Mutations in a minibinder modelled against a putative restriction endonuclease domain

The target was a putative restriction endonuclease domain-containing protein from Bacillota, possibly a single domain of it, and the binder was a 72-residue miniprotein.

Target sequence: MKINSTELQNNFGKYLMLAAQEDIIITRNGMEIAKLSAVRDAVSDRGAAPGTVIDVMEKAEVYGYGGRKASYEEFLELTKDTEDRYEYIDGEIYLLASPKTTHQIALTELFVIFYNWFQGKECVPLVAPYDITLRRNPENINVVQPDIMVICDLEEKLDEKDYYKGVPALVVEIISEGTRSKDLIKKLDLYMSCGVREYWIVNPINREVTVYHFEDKNISGNITYKKPEIAQSYIFEGLSVELGRIFK

Starting binder sequence: GDDLREKLGGETLRIEVEIFDEDGDEVDLPLYLIISKKSVQAVTFDNKDNLLATKSFDTVDDLRKYVMELMS

Predicted structure:
Amino acid sequence: MKINSTELQNNFGKYLMLAAQEDIIITRNGMEIAKLSAVRDAVSDRGAAPGTVIDVMEKAEVYGYGGRKASYEEFLELTKDTEDRYEYIDGEIYLLASPKTTHQIALTELFVIFYNWFQGKECVPLVAPYDITLRRNPENINVVQPDIMVICDLEEKLDEKDYYKGVPALVVEIISEGTRSKDLIKKLDLYMSCGVREYWIVNPINREVTVYHFEDKNISGNITYKKPEIAQSYIFEGLSVELGRIFK
Amino acid sequence: GDDLREKLGGETLRIEVEIFDEDGDEVDLPLYLIISKKSVQAVTFDNKDNLLATKSFDTVDDLRKYVMELMS
Repeated sequence: MKINSTELQNNFGKYLMLAAQEDIIITRNGMEIAKLSAVRDAVSDRGAAPGTVIDVMEKAEVYGYGGRKASYEEFLELTKDTEDRYEYIDGEIYLLASPKTTHQIALTELFVIFYNWFQGKECVPLVAPYDITLRRNPENINVVQPDIMVICDLEEKLDEKDYYKGVPALVVEIISEGTRSKDLIKKLDLYMSCGVREYWIVNPINREVTVYHFEDKNISGNITYKKPEIAQSYIFEGLSVELGRIFK
Repeated sequence: GDDLREKLGGETLRIEVEIFDEDGDEVDLPLYLIISKKSVQAVTFDNKDNLLATKSFDTVDDLRKYVMELMS
């Protein structure tokens, strides 16, 4: 539906509730100035016939722009026969870009810190590539490859095919120049709503780390650290990362 | 009080806001609203570093003022 900005200003709460049902376009002097949309659990529809890699590349920008709509079955078929890495989020397929040197340096240094800290503890850090299946509800299927994931119930949640079927306690994503704000919001909402407890957004470009703490599928806290500060985990007391080590 | 928050009960309302420029193109400004009985929050960039930050508001009306200012 469309409304003008005066109508929104005078009835803000009403239109936030209505946005849960349908998108709301805000106008001023007949010009569209904004859109309100609720995050909804996607029900995958059948798009065109299952695409080749070419069809996916024609639609998808490298990780972060709108993906190709697909069913979960179409996603499985695409990923079965390719060496390319993909994610599936809310009914859309995303092609993952090859990482650059700054991403790999940050990943390596951060994983070494995590690996050493978790030695002899019940939780274990793993690194991409590795698919994690996350669900907001039984019918909402998402498949992601976080750069690092800390798993505290690995043996309990391994299936017969050696895949982890639980929810990681902590997830790390290392962003690149191509990462857009919509992508950051999409990942934040996904990890929060699926029951992840802590989420690290690592930006090697700006040499910053933002750490989110999630409780009961809500944001309970966040802190942004800049080089050379020391980032601290919310849920793992004593786990800390000197940003001078992970950023050059 | 906040009539919206009372109507939500135990639910959380999650709203993405896209802002457009004069050409109808989306401005790359993240704005994500999270509203529950317990909290009223907006997730956006901080002022200079393109990392997400969370702003908390006492009321939905305070959130409204913030959002309407960003639209104009």

The site centred on the target strand carrying I33, K35 and S37, which paired with the binder's first strand through backbone hydrogen bonds. On one side, the binder's helices met a target helix bearing Q9, F12 and L16. On the other, its sheet faced the target helix bearing S181, I185 and D189.

All structures and effects on binding described here were computed, and none was measured. Each trial mutated the best design so far, called the template, and mutations were carried forward only if the trial improved on it.

(1) R14M, in the binder's first strand, was predicted to be harmless. Methionine gave up the salt bridge to target D189 but still touched that residue, kept the backbone bond to V39 and reached L188. The binder also shifted, bringing its T12 against target M192, N218 and I219, which may have offset the lost charge pair.

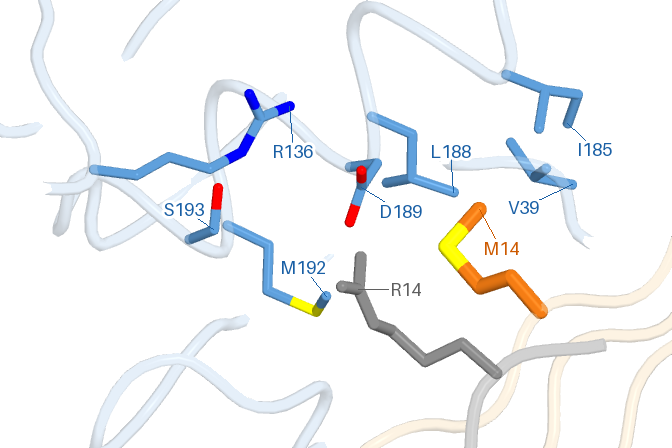
R14M near target V39, L188 and D189, with the old side chain gray, the new one orange and target residues blue. Dashes in these pictures mark polar contacts in a single prediction; the discussion ignores those that don't recur across predictions.

(2) With T54F, in the fourth strand, the modelled interface was no better or worse. Threonine had grazed target Y212 and N222, whereas phenylalanine lay against target A60 and Y63 in a shifted pose. The ring had found different partners without apparent advantage.

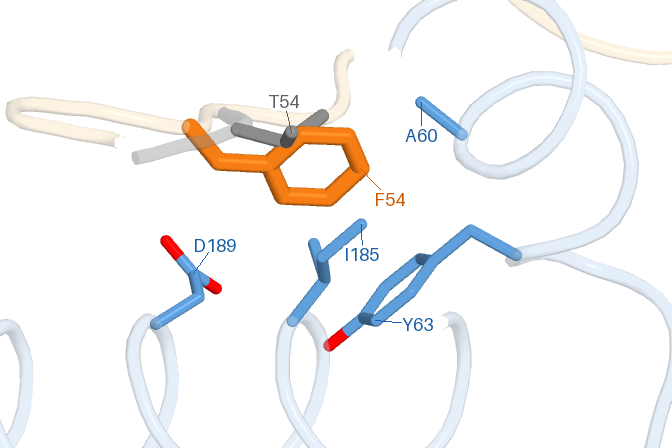
T54F with target A60 and Y63, the old binder superimposed on the new pose.

(3) E18Y, E22L and M68R together were expected to make little difference. In the first strand, tyrosine traded a salt bridge with target K35 for packing against K35 and S37. Loop position 22 remained peripheral, and arginine in the second helix kept target Q9 but lost S5 and L8. New polar contacts from binder R14 and R64 may have compensated.

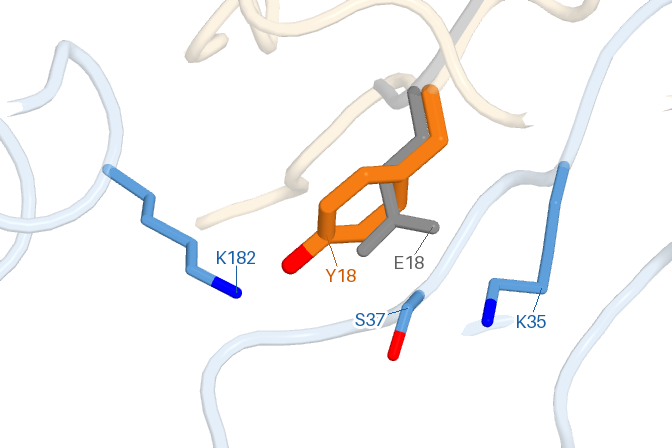
E18Y beside target K35, S37 and K182.

(4) E16M, Y32F and L52V left the modelled interface about level. Methionine reached target K182 and I185, phenylalanine in the second strand added L188, D189 and M192, and valine settled against I201, T210 and Y212. However, binder R14 lost its backbone bond to target V39, so weaker strand pairing may have cancelled the extra packing.

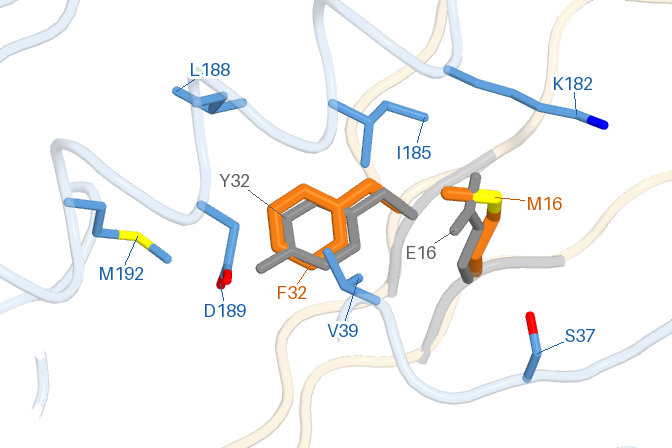
Y32F and E16M with target V39, K182, I185, L188 and M192.

(5) L13Q, in the first strand, was predicted to be neutral. Leucine had rested on target L16 and M17, while glutamine hydrogen-bonded to the backbone of L16. Its neighbours T12 and R14 also gained contacts, and a polar side chain appeared tolerable here.

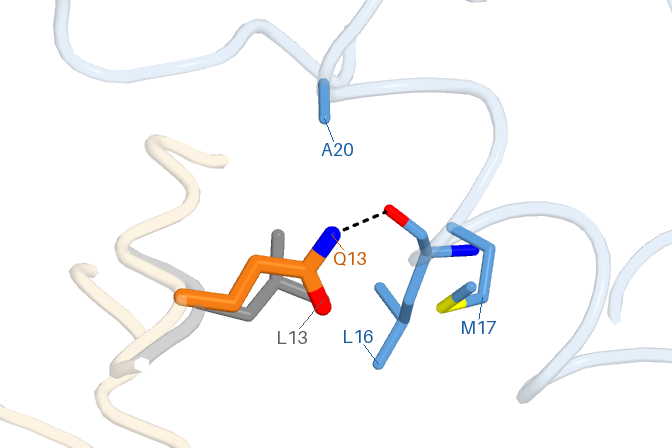
L13Q near target L16, M17 and A20.

(6) L52Y was expected neither to help nor to hurt. This fourth-strand leucine had only brushed target I201, T210 and Y212, and the larger tyrosine met L184 instead. Neither this contact nor several gained elsewhere yielded a net benefit, so the starting design remained the template.

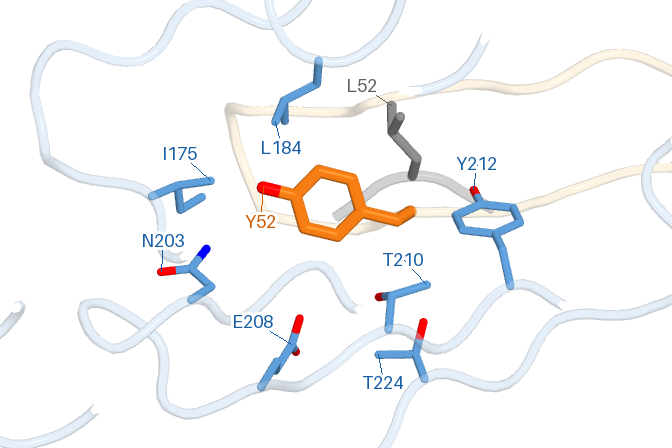
L52Y among target L184, T210 and Y212.

(7) The modelled interface deteriorated with M68I, in the second helix. Methionine had covered target S5, L8 and Q9, and the shorter, branched isoleucine no longer reached S5. That loss alone was an incomplete explanation, since arginine had lost more in trial 3 without net harm, albeit alongside other mutations.

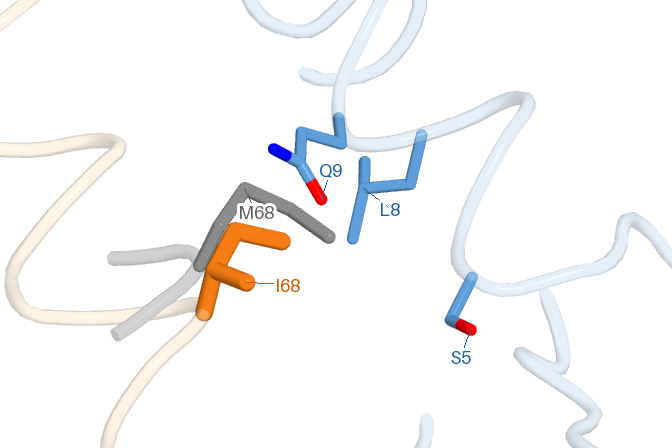
M68I facing target S5, L8 and Q9.

(8) E16I, Y32F and D49G improved the modelled interface, and all three entered the template. Isoleucine kept the backbone bond to target S37 and added packing on I185. Phenylalanine, lacking tyrosine's hydroxyl, let go of V39 but spread from I185 to L188, D189 and M192, a largely nonpolar surface. Loop residue 49, previously without a steady partner, now made a backbone hydrogen bond to target S181, as did binder D46. Glycine's flexibility may have allowed this, but no mutation could be credited alone, and Y32F had brought no net gain in trial 4.

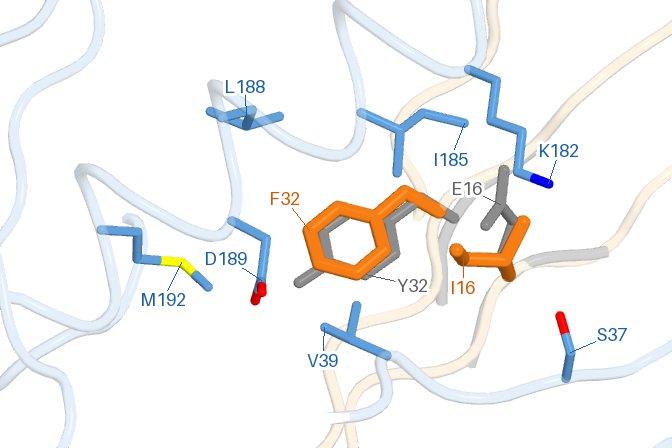
Y32F and E16I with target S37, I185, L188, D189 and M192.

(9) I19E, F45Q and L63I were predicted to be very harmful. In the third strand, F45 had covered target S181, L184 and I185, whereas glutamine found no stable partner. Isoleucine in the second helix largely withdrew from target F12, and position 19 stayed marginal. Binder F32 also lost target L188 and M192, and D46 its bond to S181. Reduced hydrophobic burial on both flanks was a plausible cause, though the mutations were not separated.

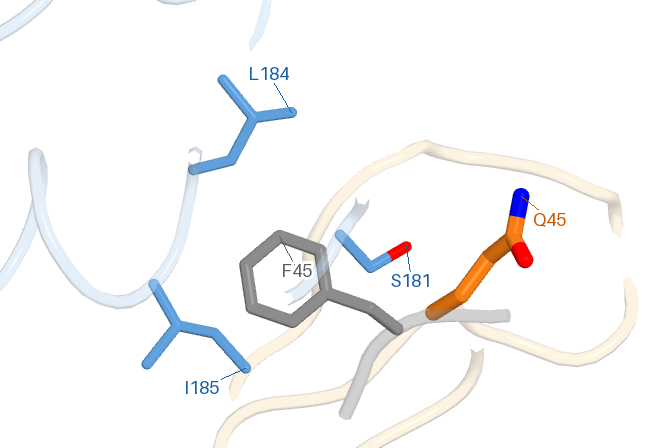
F45Q opposite target S181, L184 and I185.

(10) P30Y, in the second strand, was expected to help and joined the template. Proline had touched only target S181, while tyrosine also lay against K182, which gained a salt bridge to binder E18. An aromatic ring can pack along a lysine's hydrocarbon stem, and it may have held this one within reach of the glutamate.

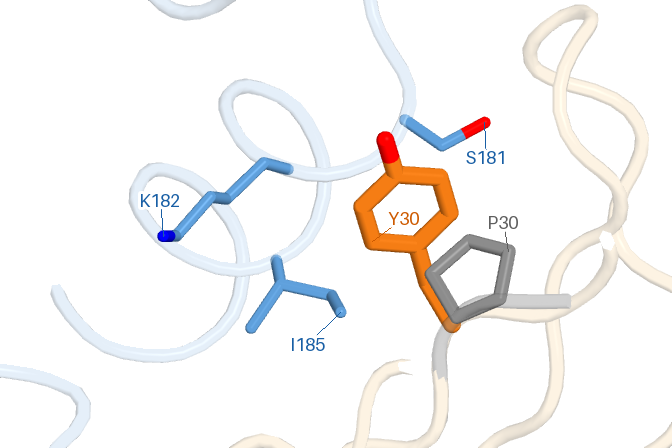
P30Y beside target S181, K182 and I185.

(11) The modelled interface was essentially unchanged by S39G, in the third strand. Serine had hydrogen-bonded to target N218, which glycine scarcely contacted. The bond apparently contributed little, as is common where water can take its place.

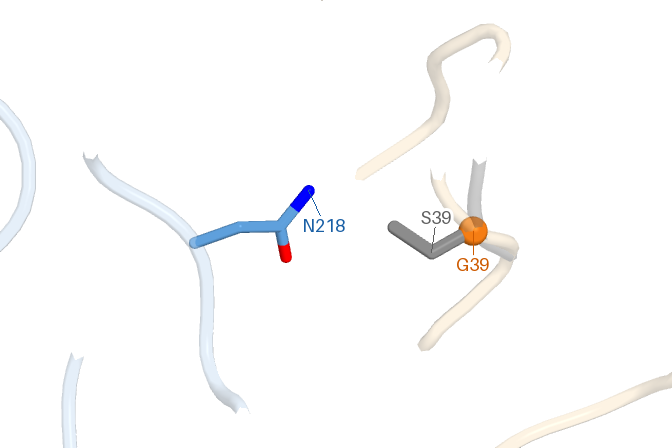
S39G next to target N218.

(12) E18I was expected to hurt. Isoleucine preserved the backbone bond to target K35 but lost the packing on it and the salt bridges to both K35 and K182. Glutamate probably suited this pair of positive charges. Tyrosine had been tolerated in trial 3, but it had packed against K35, and that earlier template had no bridge to K182 to lose.

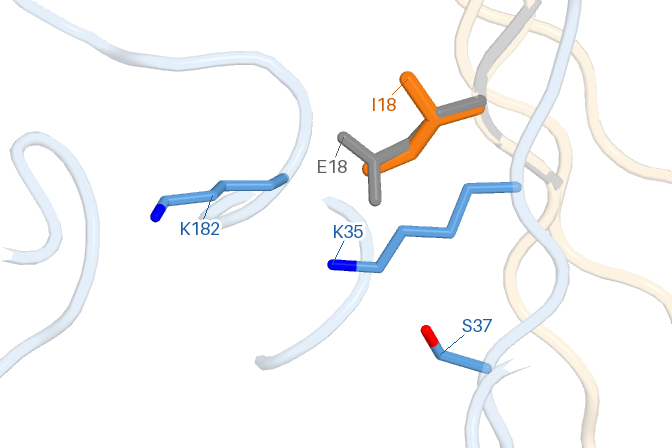
E18I with target K35, S37 and K182.

(13) The combination of L4M, L13P and F32V was predicted to be harmful. Methionine in the first helix exchanged target L16 for G13, and proline left L16 and M17 for A20. Valine retained only I185 from the broad patch that F32 had covered. The smaller side chain could have been responsible, but so could proline, which lacks the backbone NH used in strand pairing.

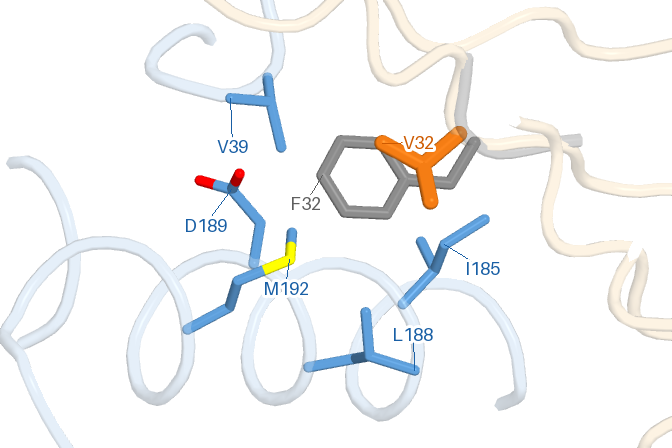
F32V facing target V39, I185, L188, D189 and M192.

(14) R64M, in the second helix, had no appreciable predicted effect. Both side chains lay against target Q9 and F12, suggesting that arginine contributed through its hydrocarbon stem more than its charge.

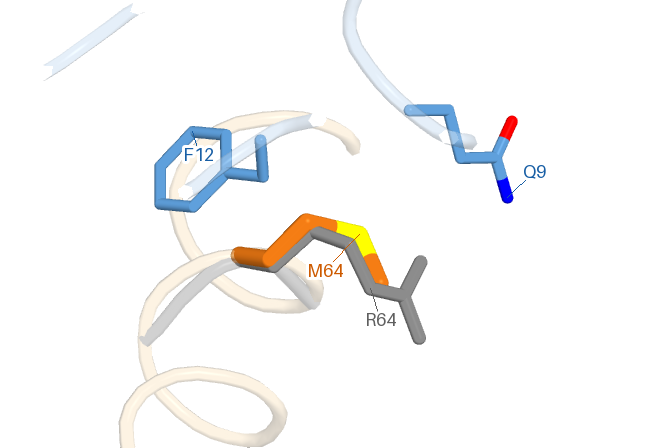
R64M against target Q9 and F12.

(15) L8I, R14Q and F32H were together predicted to be harmless. Isoleucine in the first helix drew back from target M17. Glutamine replaced the salt bridge to D189 with a hydrogen bond and lost the backbone bond to V39, but removed a positive charge close to target R40 and R136. Histidine still covered I185, L188 and D189, though not V39 or M192. Relief of repulsion and the retention of a ring may have balanced the losses.

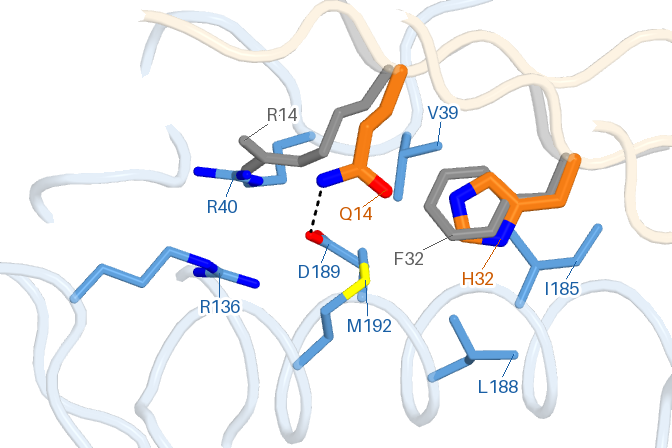
R14Q and F32H with target R40, R136, I185, L188 and D189.

(16) V43A, in the third strand, left predicted binding much as it was. Valine had packed against target L188, while alanine only skimmed L188 and Y212. This contact seemed dispensable, perhaps because binder F32 also covered L188.

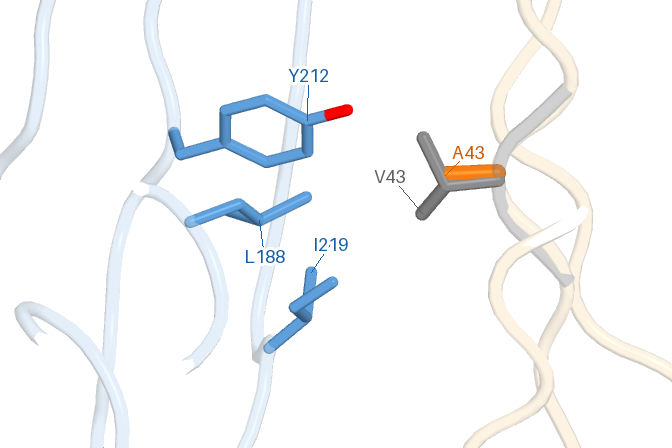
V43A near target L188, Y212 and I219.

The best design overall was that of trial 10, carrying E16I, P30Y, Y32F and D49G. Its interface was confidently modelled and predicted to be far better than the starting one.

Final binder sequence: GDDLREKLGGETLRIIVEIFDEDGDEVDLYLFLIISKKSVQAVTFDNKGNLLATKSFDTVDDLRKYVMELMS

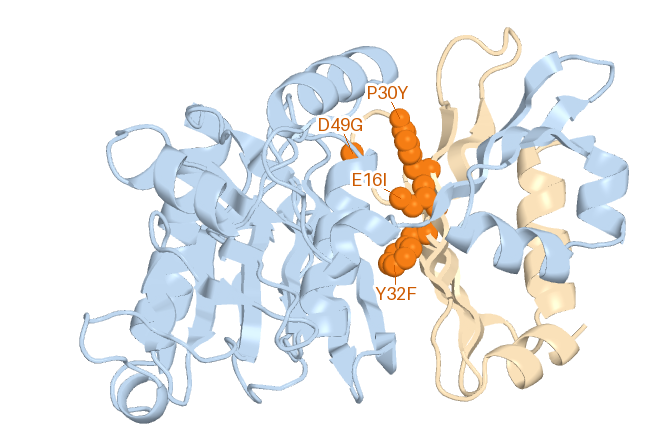
The final complex, with the target pale blue, the binder pale orange and side chains that differ from the start as orange spheres.

The predictions favored a binder that paired its first strand with target I33 to V39 and packed on both flanks. Against the target helix from S181 to M192, they favored tyrosine at binder position 30, rings at 32 and 45, isoleucine at 16 and glycine at 49, although among these only tyrosine was tested alone. Glutamate at 18 suited target K35 and K182. On the other flank, binder V60, L63, R64 and V67 surrounded target F12, and methionine was preferred to isoleucine at 68.

Binder positions 14, 39, 43, 52, 54 and 64 tolerated the substitutions tried, with no predicted gain. The predictions argued against isoleucine at 18 or 68 and, less certainly because other mutations accompanied them, against removing the ring at 32 or 45, loosening the packing on target F12, or placing proline in the pairing strand.